# Engineering an antibody Fv against TusC

The target was the sulfurtransferase complex subunit TusC from Aliikangiella.

Target sequence: MTNEQITTCIIIKSPPFSAIDGKEGIDLALVCAAFDQQVNLIFVEQGIFHLIKSQDSNCIDDKLHDKQLNAIEFYDIDKIYVESESLEKFHLTEKHLLSHVDCLPSSDIKTLCHSANQTVIF

Starting Fv, numbered sequentially along each chain: VH: QVQLVQSGAEVKKPGSSVKVSCKASGDSIDRYVFSWVRQAPGQGLEWMGGILSLLNITNYAPKFQDTVTITADKSTNTVYMEMRSLRSEDTAVYYCASLPIALFSSSYLGPWGQGTLVTVSS VL: QSALTQPASVSGSPGQSITISCTGTSSDIGALDTVSWYQQHPGKAPKLMIFDVSERASGVSNRFSGSKSGNTASLTISGLQVEDEADYYCSSFDKKTKTEVFGGGTKLTVL

The predicted pose of the binder on its target:
């Protein structure tokens, strides 16, 4: 019997360096990928700041966050999305973001989550 | 800190099945990834599989995919490993071990349960 | 056979240093910095000593250190003590198989 495939949408709403939520959502995505499951990692609202190119690499919190982001590549998480409306809200464009992310409108994100087996919000 | 207490030793006949429990205390099993690792007498450690109970996702080593089922019961905060079609070669100590989801980028095992000896003989 | 190769045994005298090797592939040790080392005394559960290649677990003596080069990880124990006599296991996540893999174990004898 092979492992059963689950598609999980993980929505990151919480900003980086929050006490609780955004980092935990990324860690959950790493576990899902390590278990060879399909993961859609989705950043909305203040969560989009996880993907902003860091200018201050001397901060310890930035180094820990960079380790977490590098793990995304190692676990082959390639379905990474940013809500277009959230970028507009914060006056950002794709050029401010780390590479290898797709921008989607909120309507497409809703469709993506509707077709998944489950959605978890952080 | 989670603490893991496993069920007691078992003696089984070939062809039967065994279900070993791993009761967690001090925290919810939904915050952790659990692994099962076995050790035959005089032999090394062998990873069997794991469970992410939060999303009910399992992953198995290929050797165990057809004979092992790992489950979790959130109401009793307990993880189980069931092995079917037991053979004498399955005589081993079976360990559960945990890793917080929040530390998954480090990918280690511990705390460990105390181990459960399963003896398979006629 | 184990996925990671360790020597079957290593010995040393009290006060000496020893190194235990753990050789894998580009899909496990060579791919990720997720190497861990476990100590196991007879009749006991394994105890985490080192994680993330070189980070000591809480309460572990600084006599224990870890490193990695290419596909080979190493555990070094300096100032050997009699209580260090145990079995030692390395482990890593294997990116290709999406599984955790262990070395075959090394019996350390302190003479």
């Amino acid at each position: 019997m092979t492992n059963e495939q689950i598609t999980t949408c993980i929505i990151i709403k919480s900003p980086p360096f929050s006490a609780i939520d955004g980092k935990e959502g990324i860690d959950l995505a790493l576990v899902c990928a390590a278990f060879d499951q399909q993961v859609n990692l989705i950043f909305v609202e203040q969560g989009i700041f996880h993907l902003i190119k860091s200018q201050d690499s001397n901060c310890i919190d930035d180094k820990l966050h960079d380790k977490q982001l590098n793990a995304i590549e190692f676990y082959d998480i390639d379905k990474i999305y940013v809500e277009s409306e959230s970028l507009e809200k914060f006056h950002l464009t794709e050029k401010h973001l780390l590479s290898h992310v797709d921008c989607l409108p909120s309507s497409d994100i809703k469709t993506l989550c509707h077709s998944a087996n489950q959605t978890v919000i952080f | 800190q989670v603490q893991l207490v496993q069920s007691g030793a078992e003696v089984k006949k070939p062809g039967s099945s065994v279900k070993v429990s791993c009761k967690a205390s001090g925290d919810s099993i939904d915050r952790y990834v659990f692994s099962w690792v076995r050790q035959a007498p005089g032999q090394g450690l062998e990873w069997m599989g794991g469970i992410l109970s939060l999303l009910n996702i399992t992953n198995y080593a290929p050797k165990f995919q057809d004979t092992v089922t790992i489950t979790a019961d959130k109401s009793t905060n307990t993880v189980y490993m069931e092995m079917r079609s037991l053979r004498s070669e399955d005589t081993a100590v079976y360990y559960c071990a945990s890793l917080p989801i929040a530390l998954f980028s480090s990918s280690y095992l511990g705390p460990w349960g105390q181990g459960t000896l399963v003896t398979v003989s006629s | 056979q184990s996925a990671l190769t360790q020597p079957a045994s290593v010995s040393g005298s009290p006060g000496q240093s020893i190194t235990i090797s753990c050789t894998g592939t580009s899909s496990d040790i060579g791919a990720l910095d997720t190497v861990s080392w476990y100590q196991q005394h007879p009749g006991k559960a394994p105890k985490l000593m080192i994680f993330d290649v070189s980070e000591r677990a809480s309460g572990v003596s600084n006599r224990f250190s870890g490193s990695k080069s290419g596909n080979t990880a190493s555990l070094t124990i300096s100032g050997l003590q009699v209580e260090d006599e145990a079995d030692y296991y390395c482990s890593s996540f294997d990116k290709k198989t999406k599984t955790e893999v262990f070395g075959g174990g090394t019996k350390l004898t302190v003479l």

All structures and binding effects described here were computed, and none was measured in an experiment.

## The CDR-H2 and CDR-H3 loops

The first candidate combined heavy-chain I57L and I101L. I57, in CDR-H2, had touched target I6, F35 and Q37, while I101, in CDR-H3, had touched target D27 and L28. The pair scored below the starting design, which remained the running best. L57 exchanged target I6 for C32, and L101 exchanged target D27 for V31. Moving a side-chain branch could thus redirect packing, although this pair alone could not show which mutation was costly.

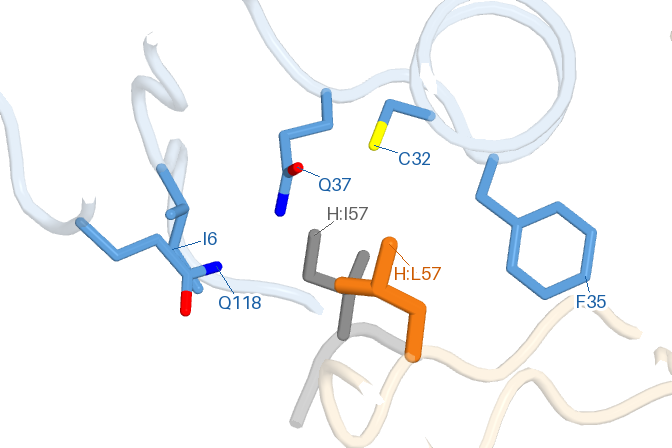
Heavy-chain I57L, with the old side chain gray, the new one orange, and target residues including I6, C32 and F35 blue. Each close-up shows one of several predicted models, with close polar atoms joined by dashes; the discussion ignores those that don't recur across predictions.

Heavy-chain L55N replaced a leucine that lay against target L28 and Q118 and hydrogen-bonded to Q118 through its backbone. It ranked lower. Asparagine still touched Q118 and bonded to target Q37, but lost L28 and the backbone bond. The new polar contact probably did not repay those losses.

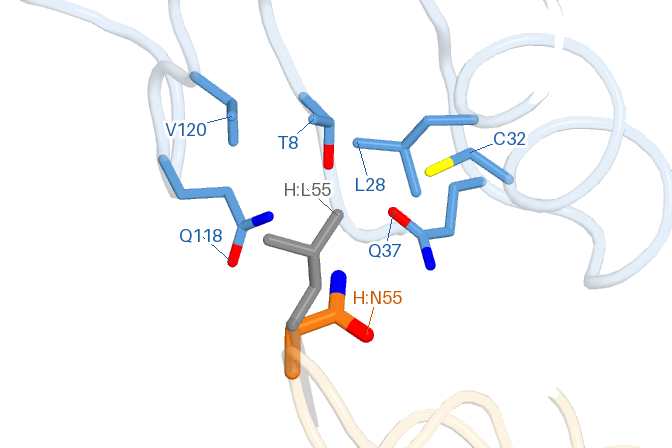
Heavy-chain L55N with target L28, Q37 and Q118.

Heavy-chain L52W enlarged a residue resting on target L28 and V31. This candidate was inferior by the score. Tryptophan added target C32 and F35, but heavy-chain L54 and L55 both left L28, suggesting that the ring gained its contacts by displacing its neighbors.

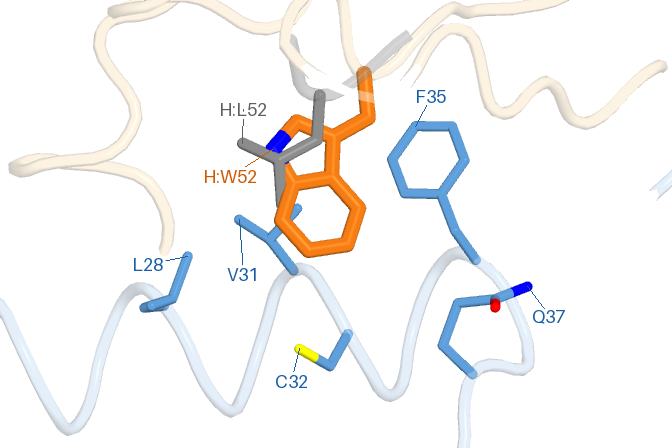
Heavy-chain L52W with target L28, V31, C32 and F35.

Heavy-chain L52V shortened the same leucine and came with heavy-chain S106T, at a serine that only grazed target K67. The pair scored about level with the running best. Valine traded target L28 and V31 for F35, and threonine remained peripheral. Added packing nearby, including heavy-chain L55 against target T8, may have compensated.

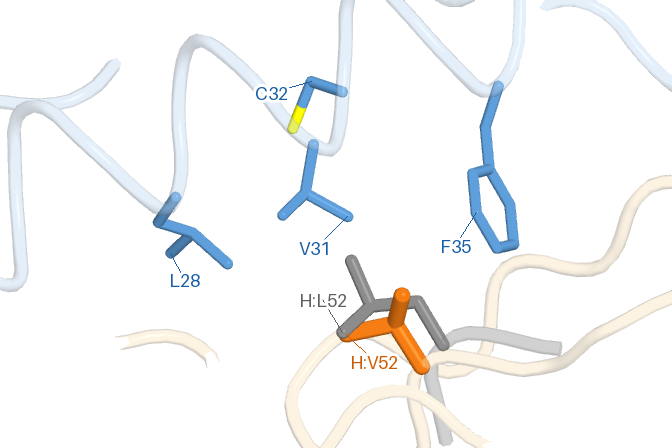
Heavy-chain L52V with target L28, V31 and F35.

Next came heavy-chain L54H and F104L. L54 had contacted target L28, and F104 had sat among target L30, V31, A34 and Y75. The candidate scored far below the running best. Its placement on TusC was too uncertain for contacts to be read. Both mutations plausibly weakened hydrophobic packing, but neither could be singled out.

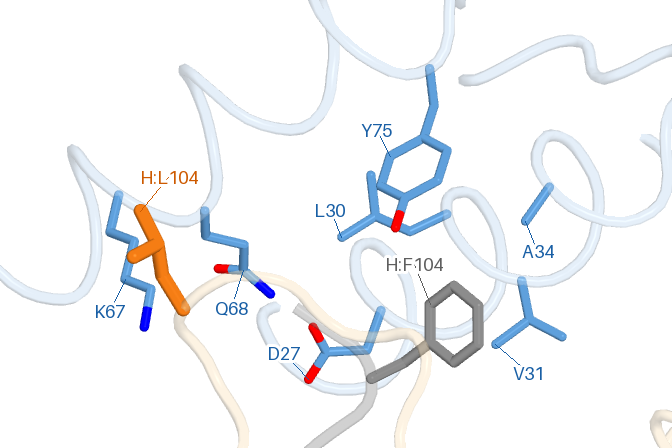
Heavy-chain F104L, laid onto the earlier design's pose, with target L30, V31, A34 and Y75.

Heavy-chain L55T and I57L altered the leucine against target L28 and Q118 and the isoleucine against target I6, F35 and Q37. Together they ranked lower. Threonine merely brushed Q118, without the backbone bond or the L28 contact, while L57 kept F35 and Q37. Threonine was perhaps too short and polar to replace leucine.

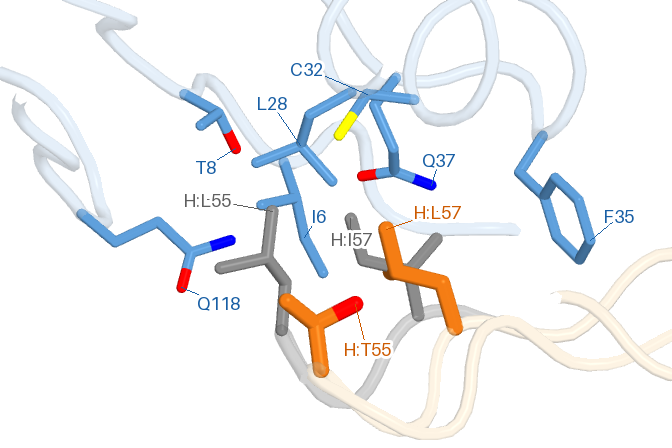
Heavy-chain L55T and I57L with target L28, F35, Q37 and Q118.

Heavy-chain I57L was then tested alone, at the same site beside target I6, F35 and Q37. The ranking was essentially unchanged. Leucine swapped I6 for target C32, and light-chain K98 gained a salt bridge to target D36. This tolerance pointed to I101L and L55T as the likelier liabilities in the earlier pairs.

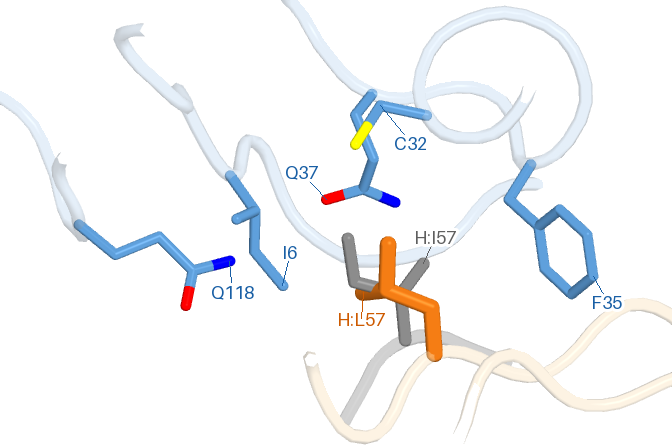
Heavy-chain I57L with target I6, C32, F35 and Q37.

Heavy-chain L52V, at the contact with target L28 and V31, was also tested alone. It scored about the same as the starting design, still the running best. Valine held V31 and reached target F35. Position 52 apparently accepted a smaller aliphatic side chain more readily than a large ring.

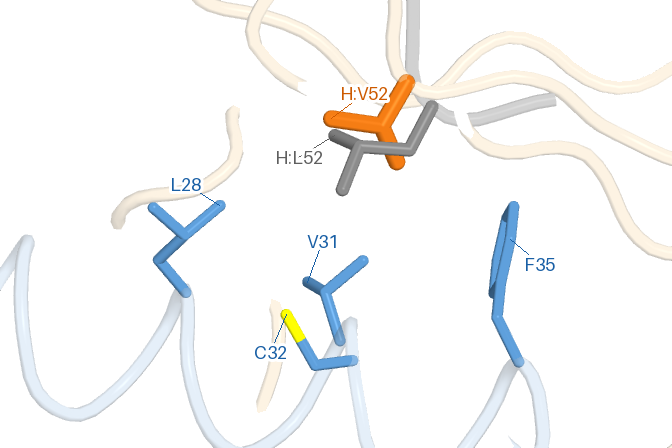
Heavy-chain L52V with target L28, V31, C32 and F35.

## The light-chain loops and CDR-H2

The next candidate joined heavy-chain A102S to light-chain L32F in CDR-L1. A102 had scarcely reached target D27, and L32 had leaned on target F74. The pair scored above the running best, and both mutations were carried forward. S102 made a backbone hydrogen bond to target K23, while F32 spread across target N70, A71 and F74. The broad ring plausibly covered this helix better, although the two contributions were not separated.

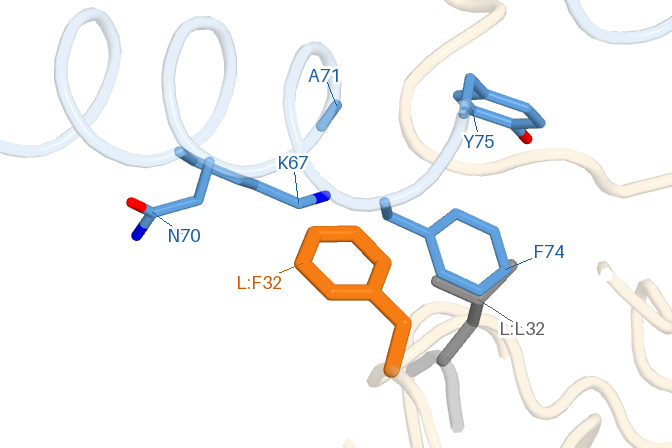
Light-chain L32F with target N70, A71 and F74.

On this background, heavy-chain L52Y and L55N replaced leucines that shared target L28 and touched target V31 and Q118, respectively. The candidate ranked far lower. Tyrosine kept L28 and V31, and asparagine hydrogen-bonded to Q118, but heavy-chain positions 54, 55 and 101 all lost L28. As with the earlier single mutations, bulk at 52 and polarity at 55 appeared to disturb packing around that target leucine.

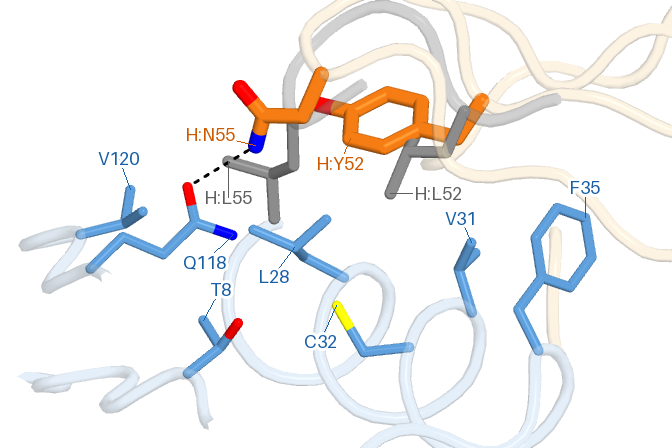
Heavy-chain L52Y and L55N with target L28, V31 and Q118.

Heavy-chain I57G removed a side chain touching target F35 and Q37, while light-chain F93R, in CDR-L3, replaced a ring against target A34, F74 and Y75. The result was comparable by the score and was not kept. Glycine made little contact, arginine hydrogen-bonded to Y75, and heavy-chain L55 reached target V120. The contacts did not readily explain why so much lost packing was tolerated.

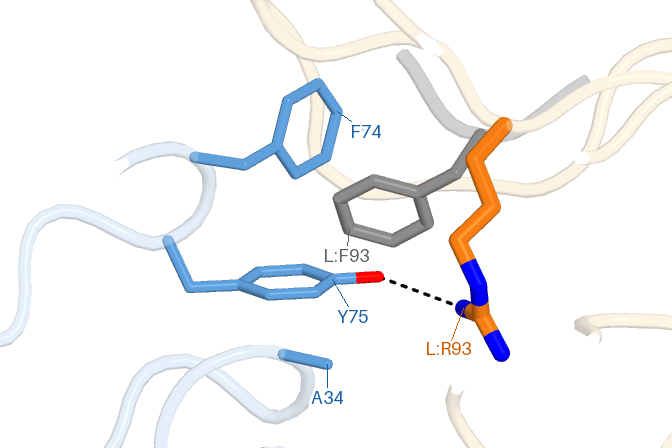
Light-chain F93R with target A34, F74 and Y75.

## CDR-H3 against the target helices

Heavy-chain S102K and F104W changed the serine bonded to target K23 and the phenylalanine among target L30, V31, A34 and Y75. This candidate ranked about level with the running best and was set aside. Tryptophan retained those partners, added target F35 and hydrogen-bonded to Y75, whereas lysine lost the K23 bond and only skimmed target D27. A gain and a loss may have canceled, or both may have mattered little.

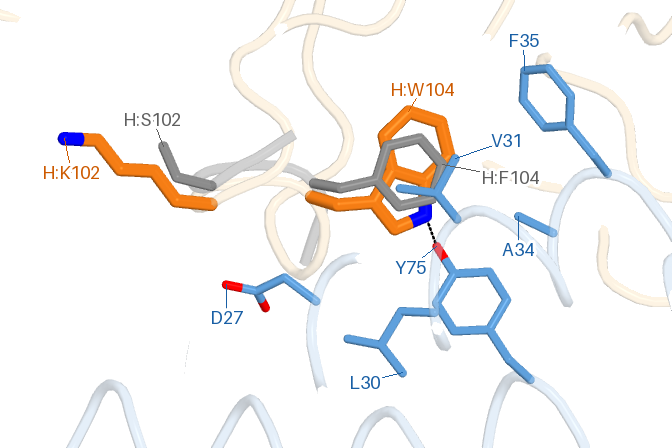
Heavy-chain S102K and F104W with target D27, V31, F35 and Y75.

Heavy-chain I101W put a large ring where isoleucine had met target D27 and L28. It was superior by the score and became the running best. Tryptophan spanned target E24, L28 and F122, and the backbones of heavy-chain L55 and S105 gained hydrogen bonds to target Q118 and D27, respectively. Reach probably mattered more than hydrophobicity alone, since leucine at this position had not extended to F122.

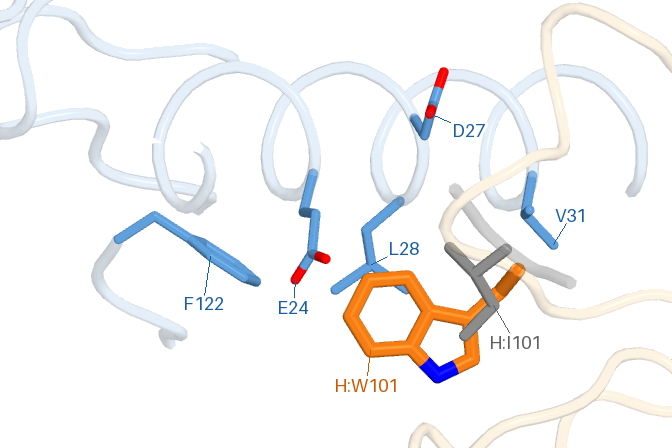
Heavy-chain I101W with target E24, D27, L28 and F122.

## Around heavy-chain position 57

Heavy-chain I57F replaced an isoleucine that now contacted target I6, C32, F35 and Q37. It scored below the running best. Phenylalanine had the same partners, but the backbone bonds from heavy-chain L55 and S105 disappeared. Accommodating the ring may have shifted the loops.

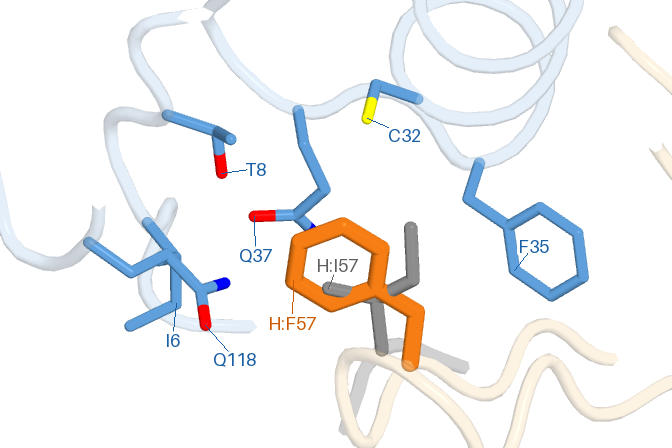
Heavy-chain I57F with target I6, C32, F35 and Q37.

The same mutation was paired with heavy-chain S28T, at a CDR-H1 serine with no consistent target contact. This candidate ranked lower than the running best. Threonine likewise found no lasting partner, and F57 kept the isoleucine's contacts. Both backbone bonds were again missing, and heavy-chain L55 no longer packed against target Q118, so the ring remained the likely cause.

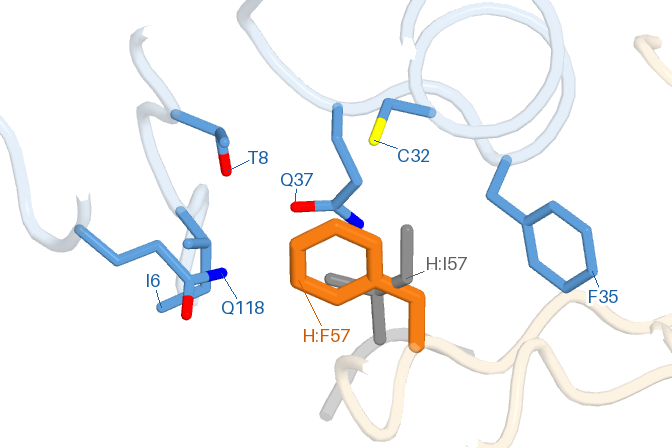
Heavy-chain I57F with target C32, F35, Q37 and Q118.

Heavy-chain I57F was also combined with light-chain T34F, at a CDR-L1 threonine on the fringe of target F74 and Y75. The pair scored about the same as the running best and was not adopted. F57 kept its usual partners, and light-chain F34 settled against F74 and Y75. This packing may have offset the cost of I57F, although heavy-chain F104 lost Y75 and heavy-chain L55 and N59 lost hydrogen bonds. T34F was never tested alone.

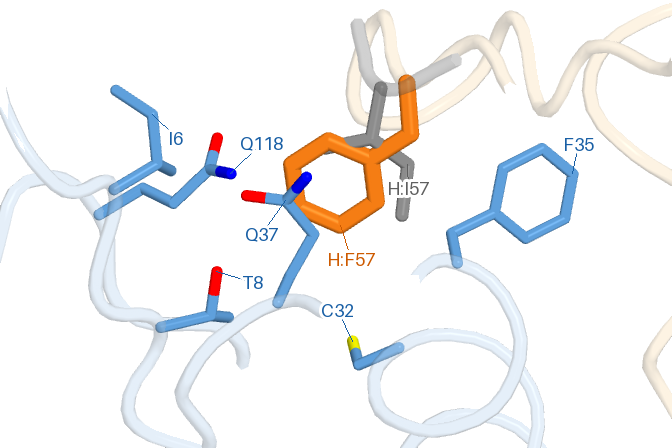
Heavy-chain I57F with target I6, T8, F35 and Q118.

## The interface as a whole

The overall best design carried heavy-chain I101W and A102S and light-chain L32F. It ranked far higher than the starting design, and its interface was predicted with confidence.

Final Fv: VH: QVQLVQSGAEVKKPGSSVKVSCKASGDSIDRYVFSWVRQAPGQGLEWMGGILSLLNITNYAPKFQDTVTITADKSTNTVYMEMRSLRSEDTAVYYCASLPWSLFSSSYLGPWGQGTLVTVSS VL: QSALTQPASVSGSPGQSITISCTGTSSDIGAFDTVSWYQQHPGKAPKLMIFDVSERASGVSNRFSGSKSGNTASLTISGLQVEDEADYYCSSFDKKTKTEVFGGGTKLTVL

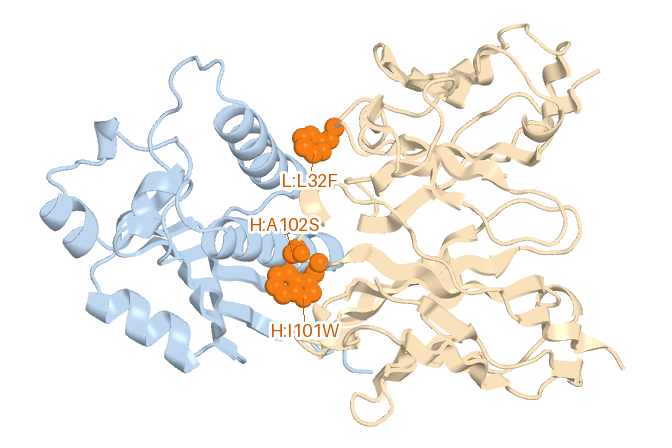
The final complex, with TusC pale blue, the Fv pale orange and the side chains that differ from the start shown as orange spheres.

The predictions favored broad hydrophobic coverage of two helical surfaces on TusC, one around L28, V31 and F35 and the other around F74 and Y75. Tryptophan at heavy-chain 101, reaching target F122, was the only gain isolated by a single mutation. An aromatic residue at heavy-chain 104 bridged the two surfaces, and light-chain F32, favored together with heavy-chain S102, covered the second. Light-chain F93 also lay there, but appeared replaceable in one pairing. Modeled salt bridges joined light-chain D52 and K95 to target K67 and D76, respectively, though neither was probed by mutation.

In heavy-chain CDR-H2, the predictions favored aliphatic side chains: leucine or valine at 52, leucine at 55, and isoleucine or leucine at 57. They generally disfavored aromatic rings at 52 or 57, small polar residues at 55, and the combination of heavy-chain L54H and F104L. Extra bulk fared best where it reached new target surface while preserving the packing around target L28 and the Fv's backbone hydrogen bonds to target Q118 and D27.